# Nanobody variants against a DUF1465 family protein

The target was a DUF1465 family protein from Erythrobacteraceae: MIASTAISQQIVEELYAEALLLADEARTAFDLSDAQDPVLEANEVRIAMSIEGLRTTTRVMNSLAWLLNQRAYFSGELSHEQLKKHGTLGEERPSDPRNMARLPLKVRSLIRDTERLHGRVARLDREQRSRDAANDDPVGSLQGRIADAFGAA

The starting nanobody, numbered sequentially along its chain: QVQLVESGGGLVQAGDSLTLSCAASGRTLSLISMGWFRQHPGKEREFVASIFLVLGFTYYADSVKGRFTISRDDVKNMVYLQMNSLKPEDTAVYYCAAQLGFSPEMTADEYDYWGQGTQVTVSS

Co-folded model of the target and the binder:
Amino acid sequence: MIASTAISQQIVEELYAEALLLADEARTAFDLSDAQDPVLEANEVRIAMSIEGLRTTTRVMNSLAWLLNQRAYFSGELSHEQLKKHGTLGEERPSDPRNMARLPLKVRSLIRDTERLHGRVARLDREQRSRDAANDDPVGSLQGRIADAFGAA
Amino acid sequence: QVQLVESGGGLVQAGDSLTLSCAASGRTLSLISMGWFRQHPGKEREFVASIFLVLGFTYYADSVKGRFTISRDDVKNMVYLQMNSLKPEDTAVYYCAAQLGFSPEMTADEYDYWGQGTQVTVSS
């Protein structure tokens, strides 16, 4: 069953493709097959790489999980109730500026790209949750969106 | 709506190897990861290993790293746990689990579907 979409399927597919590319780049950059120990050595760069690698991997995987659940909803594999229950965007830790300052430019760029991806996914998640609230109380939600639009100006 | 069935458990001696299998059926396209937990009597289930199904990323508990290997067969919807150099401490009921989301905390609360479990007993 193809559900009527409040979130564009095209946008979800574009973000999913980007998330796959970023996940592959993170695998290459951070060697996700090994457990990283941030206290192995007193090398500030190795410690920063280990910490930010775990954060970056988590960030991308949480984004992928969210996007996969949206795709499953579009394909009819998940009901709307299942999506509300299981499709919550996982928490992630933002990059630490002190660690970022120690990392090579290419690695910092990758981390920033994953943060931008997560930010876009988080915005879609927030919009979906707002739409779910509007369906439960359409008059109250409309009044709030009007207030927010004028207040944000 | 996802069913998980474990197989391959049994009694082995310390140092032996054993392969556990987990067959997934039903609406499996929404699964993000699959993995293995184990439970000693009177204890909470503890994480053993997981695999992120889209890209094959693997994660292992420190206690099994280097001895256990998780893998998958997408055609058969199977996930395997190859257990080498088994120790008596590995004796537990092993559960296959599957996840609609992904959490780096790797706790049982983050998994949505569970098998019934298979006993692994490692004698001295």

All structures and effects on binding described here were computed, not measured.

## 1. V54L/L55S

In the binder's CDR2, V54 lay against target L68, while L55 touched target A23 and L64 and made a backbone hydrogen bond to target R27. Predicted engagement faded with V54L/L55S, so the starting design remained the baseline. The variant could not be placed reliably on the target. Serine may have been too small and polar for this nonpolar patch, though the replacements were not tested separately.

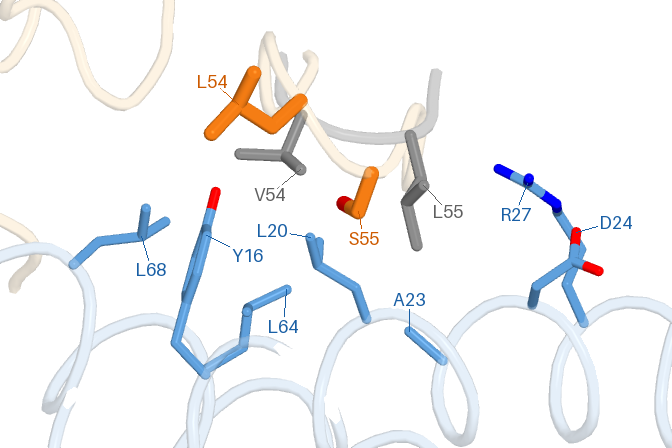
V54L/L55S near target A23, R27, L64 and L68, with old side chains gray, new ones orange and target residues blue. Only one of the repeated predictions is pictured each time, with dashes for its possible hydrogen bonds; only those that persist from model to model count as bonds in the text.

## 2. L55M/Y59W

L55 was replaced again, together with CDR2's Y59, which rested on target M61. The change seemed to help predicted binding and became the baseline. M55 kept the contacts with target A23 and R27, exchanging L64 for D24, and W59 stayed on M61. A flexible methionine and a broader ring both plausibly suited these surfaces, but either could have supplied the gain.

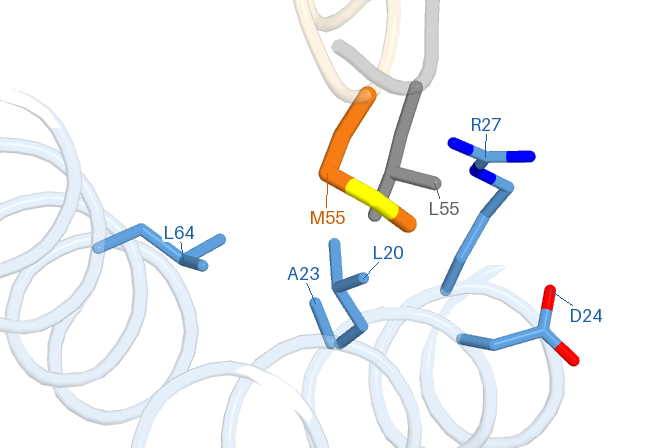
L55M beside target A23, D24, R27 and L64.

## 3. L29W/F102L

CDR1's L29 touched target E77 and hydrogen-bonded to it through the backbone; CDR3's F102 covered target M61 and N62. L29W/F102L was predicted to grip far less firmly than the baseline and was dropped. No dependable binding arrangement emerged. Tryptophan may have crowded CDR1, or leucine may have covered M61 less well than a ring.

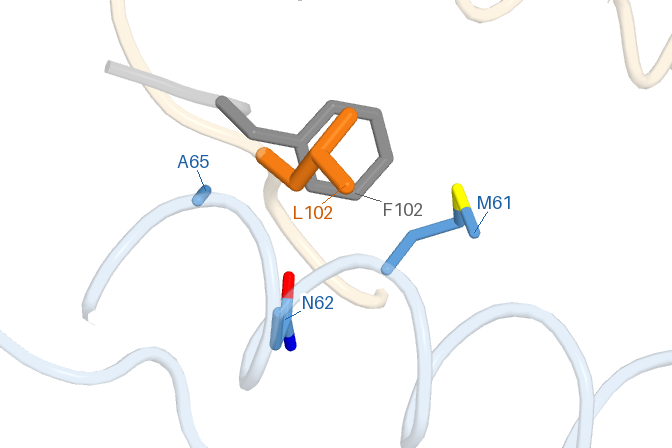
F102L beside target M61, N62 and A65.

## 4. S30W

CDR1's S30 made a backbone hydrogen bond to target E77 and touched L78, both in a loop. According to the prediction, S30W bound worse, and the baseline stood. The tryptophan reached target R71, A72, S75 and E77, and binder R27 gained a salt bridge to E77. However, hydrogen bonds from binder R27 to target G76 and from binder L100 to target N69 disappeared. Accommodating the ring apparently cost more than it returned in this setting.

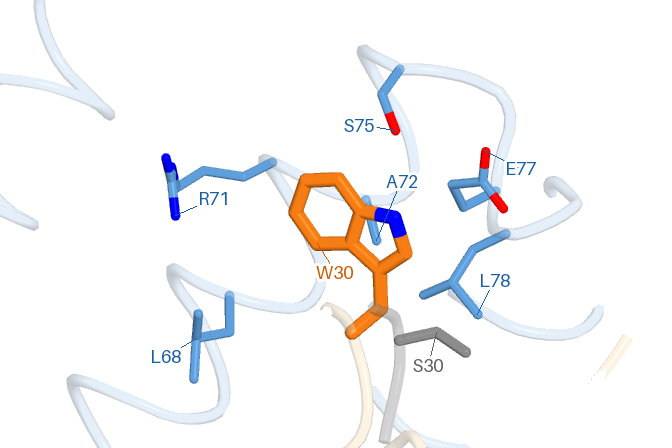
S30W among target R71, A72, S75, E77 and L78.

## 5. S30W/L100Y

Next, S30W was paired with a replacement of CDR3's L100, which touched target L78 and H86 and bonded to N69 through its backbone. The pair improved predicted binding and became the baseline. W30 lay against target A72 and E77, Y100 retained L78 and H86, and binder R27 again formed the salt bridge. Since S30W alone had hurt, L100Y made the difference, perhaps because its broad ring filled the space beside L78 and H86 better.

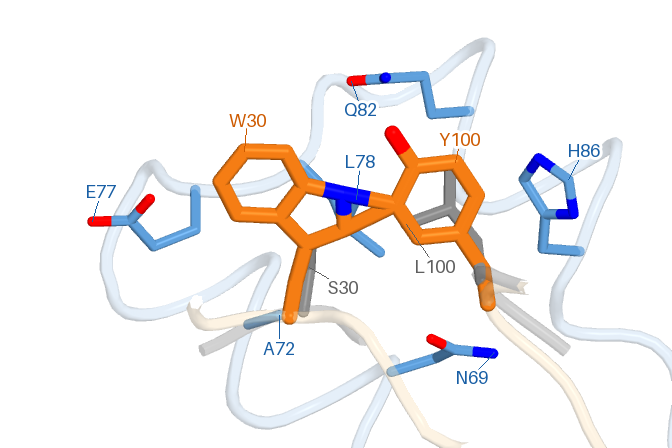
S30W/L100Y near target A72, E77, L78 and H86.

## 6. M55H/D112K

Binder M55 contacted target L20, A23, D24 and R27, whereas CDR3's D112 only grazed target K85 and H86. Modelled engagement fell sharply with M55H/D112K, which was discarded. Its position on the target was too uncertain to interpret. Histidine may have been too polar and rigid for the methionine's place, and lysine may have been repelled by K85.

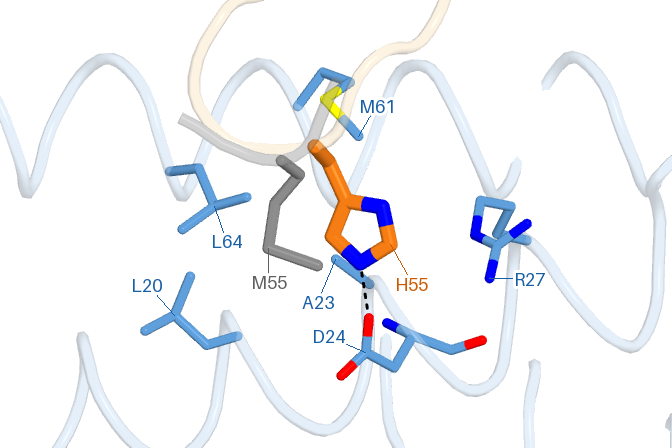
M55H near target L20, A23, D24 and R27.

## 7. R27H/F52E

The binder's R27, in CDR1, held target E77 through a salt bridge and a hydrogen bond to its backbone. CDR2's F52 lay across target M61, L64, A65 and L68. The change seemed to hurt predicted binding badly, leaving the baseline in place. No trustworthy complex was obtained. Burying glutamate against a nonpolar helix face would be costly, and the shorter, mostly neutral histidine would be a poor partner for E77.

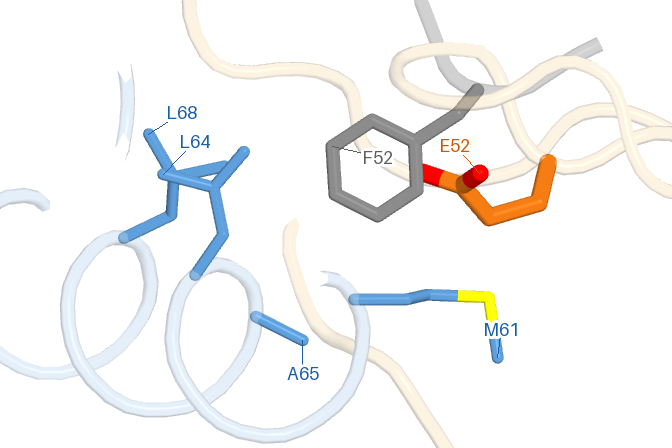
F52E facing target M61, L64, A65 and L68.

## 8. R27M/V54P

This variant replaced binder R27, the partner of target E77, and V54, which sat against target L68. It yielded a much weaker predicted grip and was not kept. M27 still touched E77 but could not form a salt bridge. P54 stayed on L68, while neighboring binder residues F52, M55 and F57 each lost some contact. The missing charge was a plausible cause, although proline's contribution was not isolated.

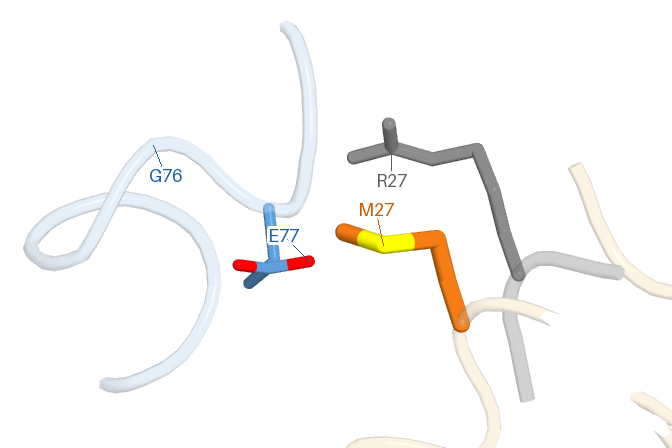
R27M beside target G76 and E77.

## 9. F57K

CDR2's F57 touched target A23, R27, T57 and M61. According to the prediction, F57K bound better, and it became the baseline. K57 kept only M61, and the binder shifted: its M55 gained target V60, M61 and L64, while its F52 and V54 left L68. Removing the bulky ring may have let M55 settle against the helix, with lysine's hydrocarbon stem still covering M61.

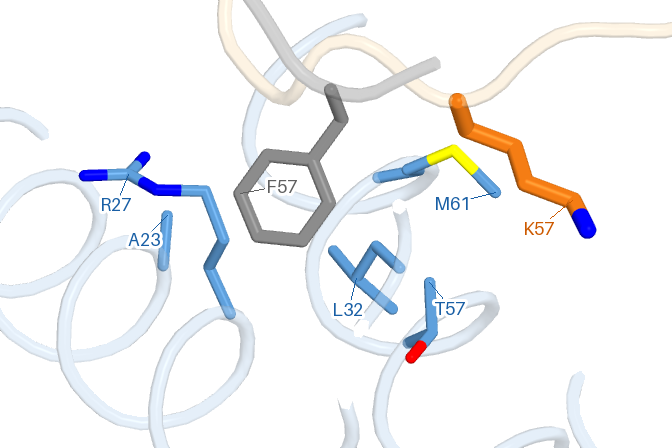
F57K near target A23, R27, T57 and M61.

## 10. K57R/Y100V

Binder K57 rested on target M61, and Y100 now touched target E77, L78 and H86, with hydrogen bonds to N69 and E77. Replacing both greatly weakened predicted binding, so neither replacement was retained. R57 kept M61 and added a hydrogen bond to target T58, but V100 reached only L78, and binder D112 lost its bond to H86. Valine was probably too short for the site, consistent with tyrosine's earlier advantage over leucine.

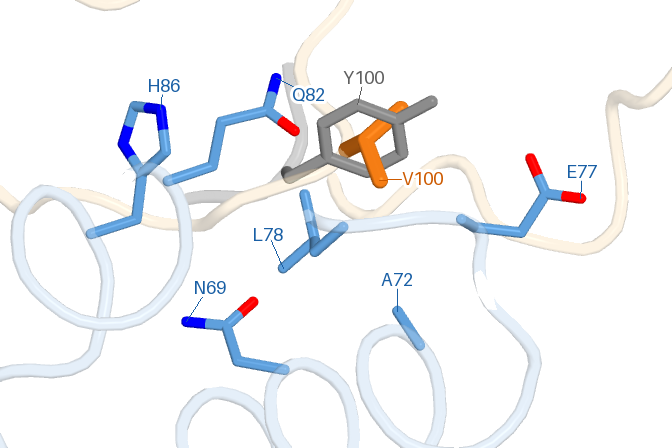
Y100V near target N69, E77, L78 and H86.

## 11. I32S/F102W

CDR1's I32 lay against target A65 and L68, and binder F102 against M61. Predicted engagement dropped steeply with I32S/F102W, and the baseline was unchanged. S32 scarcely reached L68, W102 remained on M61, and binder Y100 lost target N69 and H86 while gaining A72. Serine may have left a nonpolar gap, or the larger ring may have displaced CDR3.

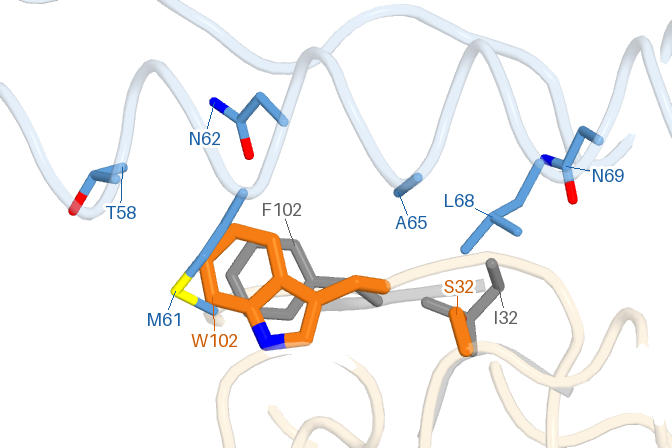
I32S/F102W along target M61, N62, A65 and L68.

## 12. V54I/D112N

Binder V54 now touched target L64, while D112 formed a salt bridge with target K85 and a hydrogen bond with H86. The change seemed to hurt predicted binding severely and was set aside. I54 kept L64 and added target L20, but N112 merely brushed H86. Because asparagine resembles aspartate without the charge, the lost salt bridge was the likelier explanation.

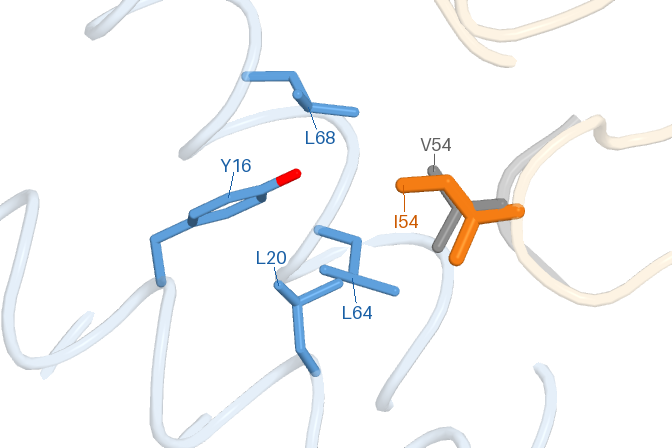
V54I near target L20, L64 and L68.

## 13. V54P/Y111V

Binder V54, against target L64, was replaced along with CDR3's Y111, which made no consistent target contact. V54P/Y111V was predicted to grip more firmly and became the baseline. P54 met target L68, V111 lightly touched K85, and binder G101 gained a backbone hydrogen bond to H86, although Y100 lost its bond to E77. Either replacement could have helped by reshaping its loop. Proline's acceptance here also cast more suspicion on R27M in variant 8, though the baselines differed.

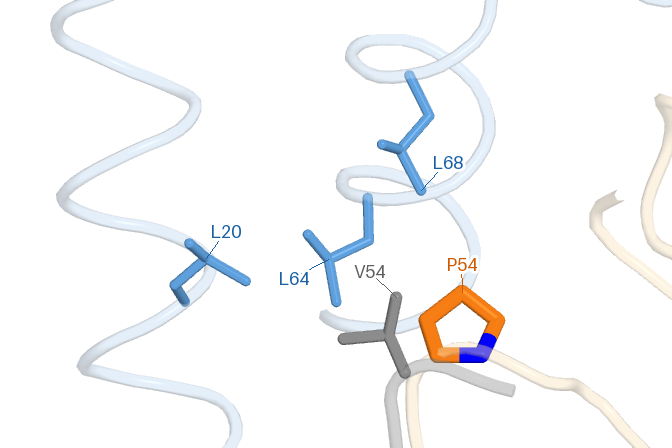
V54P near target L20, L64 and L68.

## 14. R27T/E110Y

Binder R27 still formed its salt bridge with target E77, and CDR3's E110 only skimmed target K85 and H86. According to the prediction, this variant bound worse, so it was dropped. Y110 gained contact with H86, but T27 hardly reached E77, and binder Y100 lost its backbone bond to N69. The new ring probably could not compensate for the lost charge pair.

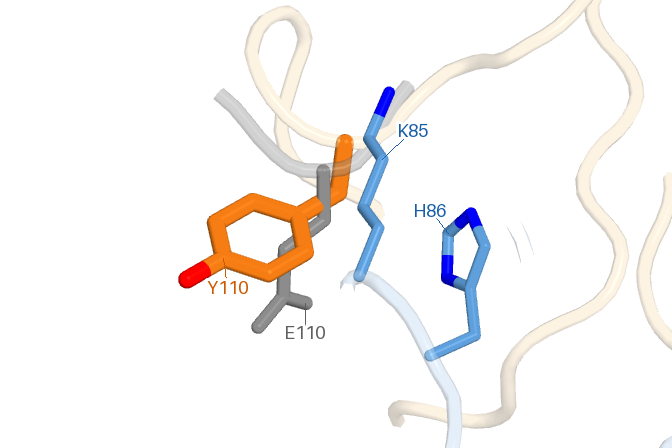
E110Y beside target K85 and H86.

## 15. D109Y/Y113D

In CDR3, D109 had only marginal contact with target K85, and Y113 had no persistent target contact. Replacing them weakened predicted binding, and the baseline stayed. Neither new residue engaged the target, yet binder P54 lost L68, and both Y100 and G101 lost H86. Direct contacts did not explain this; a change in loop shape might have.

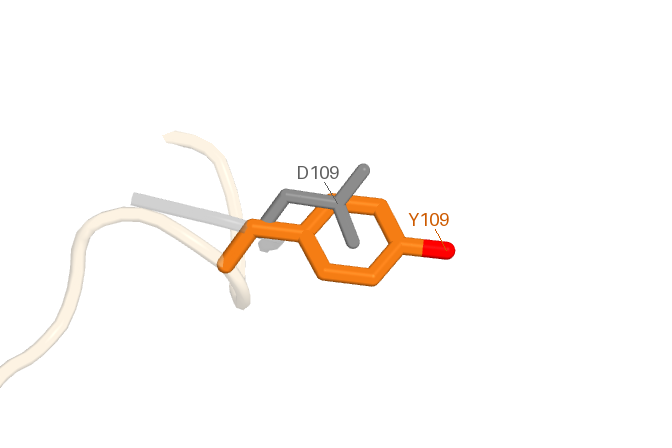
D109Y, with no target residue close enough to be drawn.

## 16. G101N

CDR3's G101 made a backbone hydrogen bond to target H86. Predicted engagement faded with G101N, which was not carried forward. N101 lost that bond and only grazed H86. Glycine's small size and backbone freedom probably allowed a close approach that asparagine could not match.

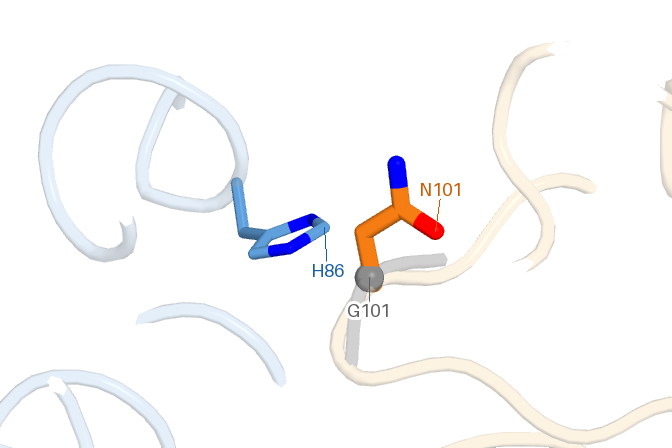
G101N beside target H86.

## The final design

The best design was variant 13, which carried S30W/V54P/L55M/F57K/Y59W/L100Y/Y111V. It was predicted to bind far better than the starting nanobody, with a confidently modelled interface.

Its sequence was: QVQLVESGGGLVQAGDSLTLSCAASGRTLWLISMGWFRQHPGKEREFVASIFLPMGKTWYADSVKGRFTISRDDVKNMVYLQMNSLKPEDTAVYYCAAQYGFSPEMTADEVDYWGQGTQVTVSS

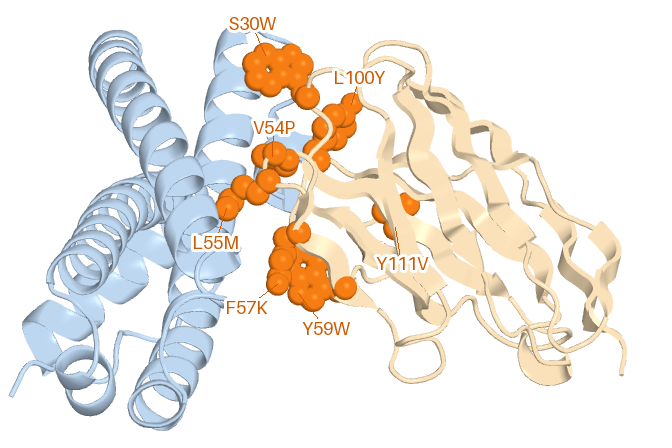
The whole final complex, with the target pale blue, the binder pale orange and side chains that differ from the start as orange spheres.

## What this target wants from a binder

The predictions favor nonpolar cover for the target helix face running from V60 to L68. Binder F52, W59, F102 and K57 surrounded target M61, while M55 spanned A23, V60, M61 and L64. Compact I32 and P54 covered A65 and L68. Extra bulk was not always useful: lysine outperformed phenylalanine at binder position 57.

Beside that face, the predictions favor tyrosine at binder position 100, against target L78 and H86, and glycine at 101, with their backbones bonding to N69 and H86 respectively. Tryptophan at 30, against target R71, A72 and E77, was part of an improvement only alongside Y100. They also favor complementary charges, with binder R27 meeting target E77 and binder D112 meeting target K85.

The predictions argue against removing those charges, putting polar side chains at binder positions 32, 52 or 55, shrinking 100 or enlarging 101. Even CDR3 positions with little target contact, such as 109 and 113, deserve care. Apart from the one about 101, these cautions rest on paired replacements, so the share owed to each position remains an inference.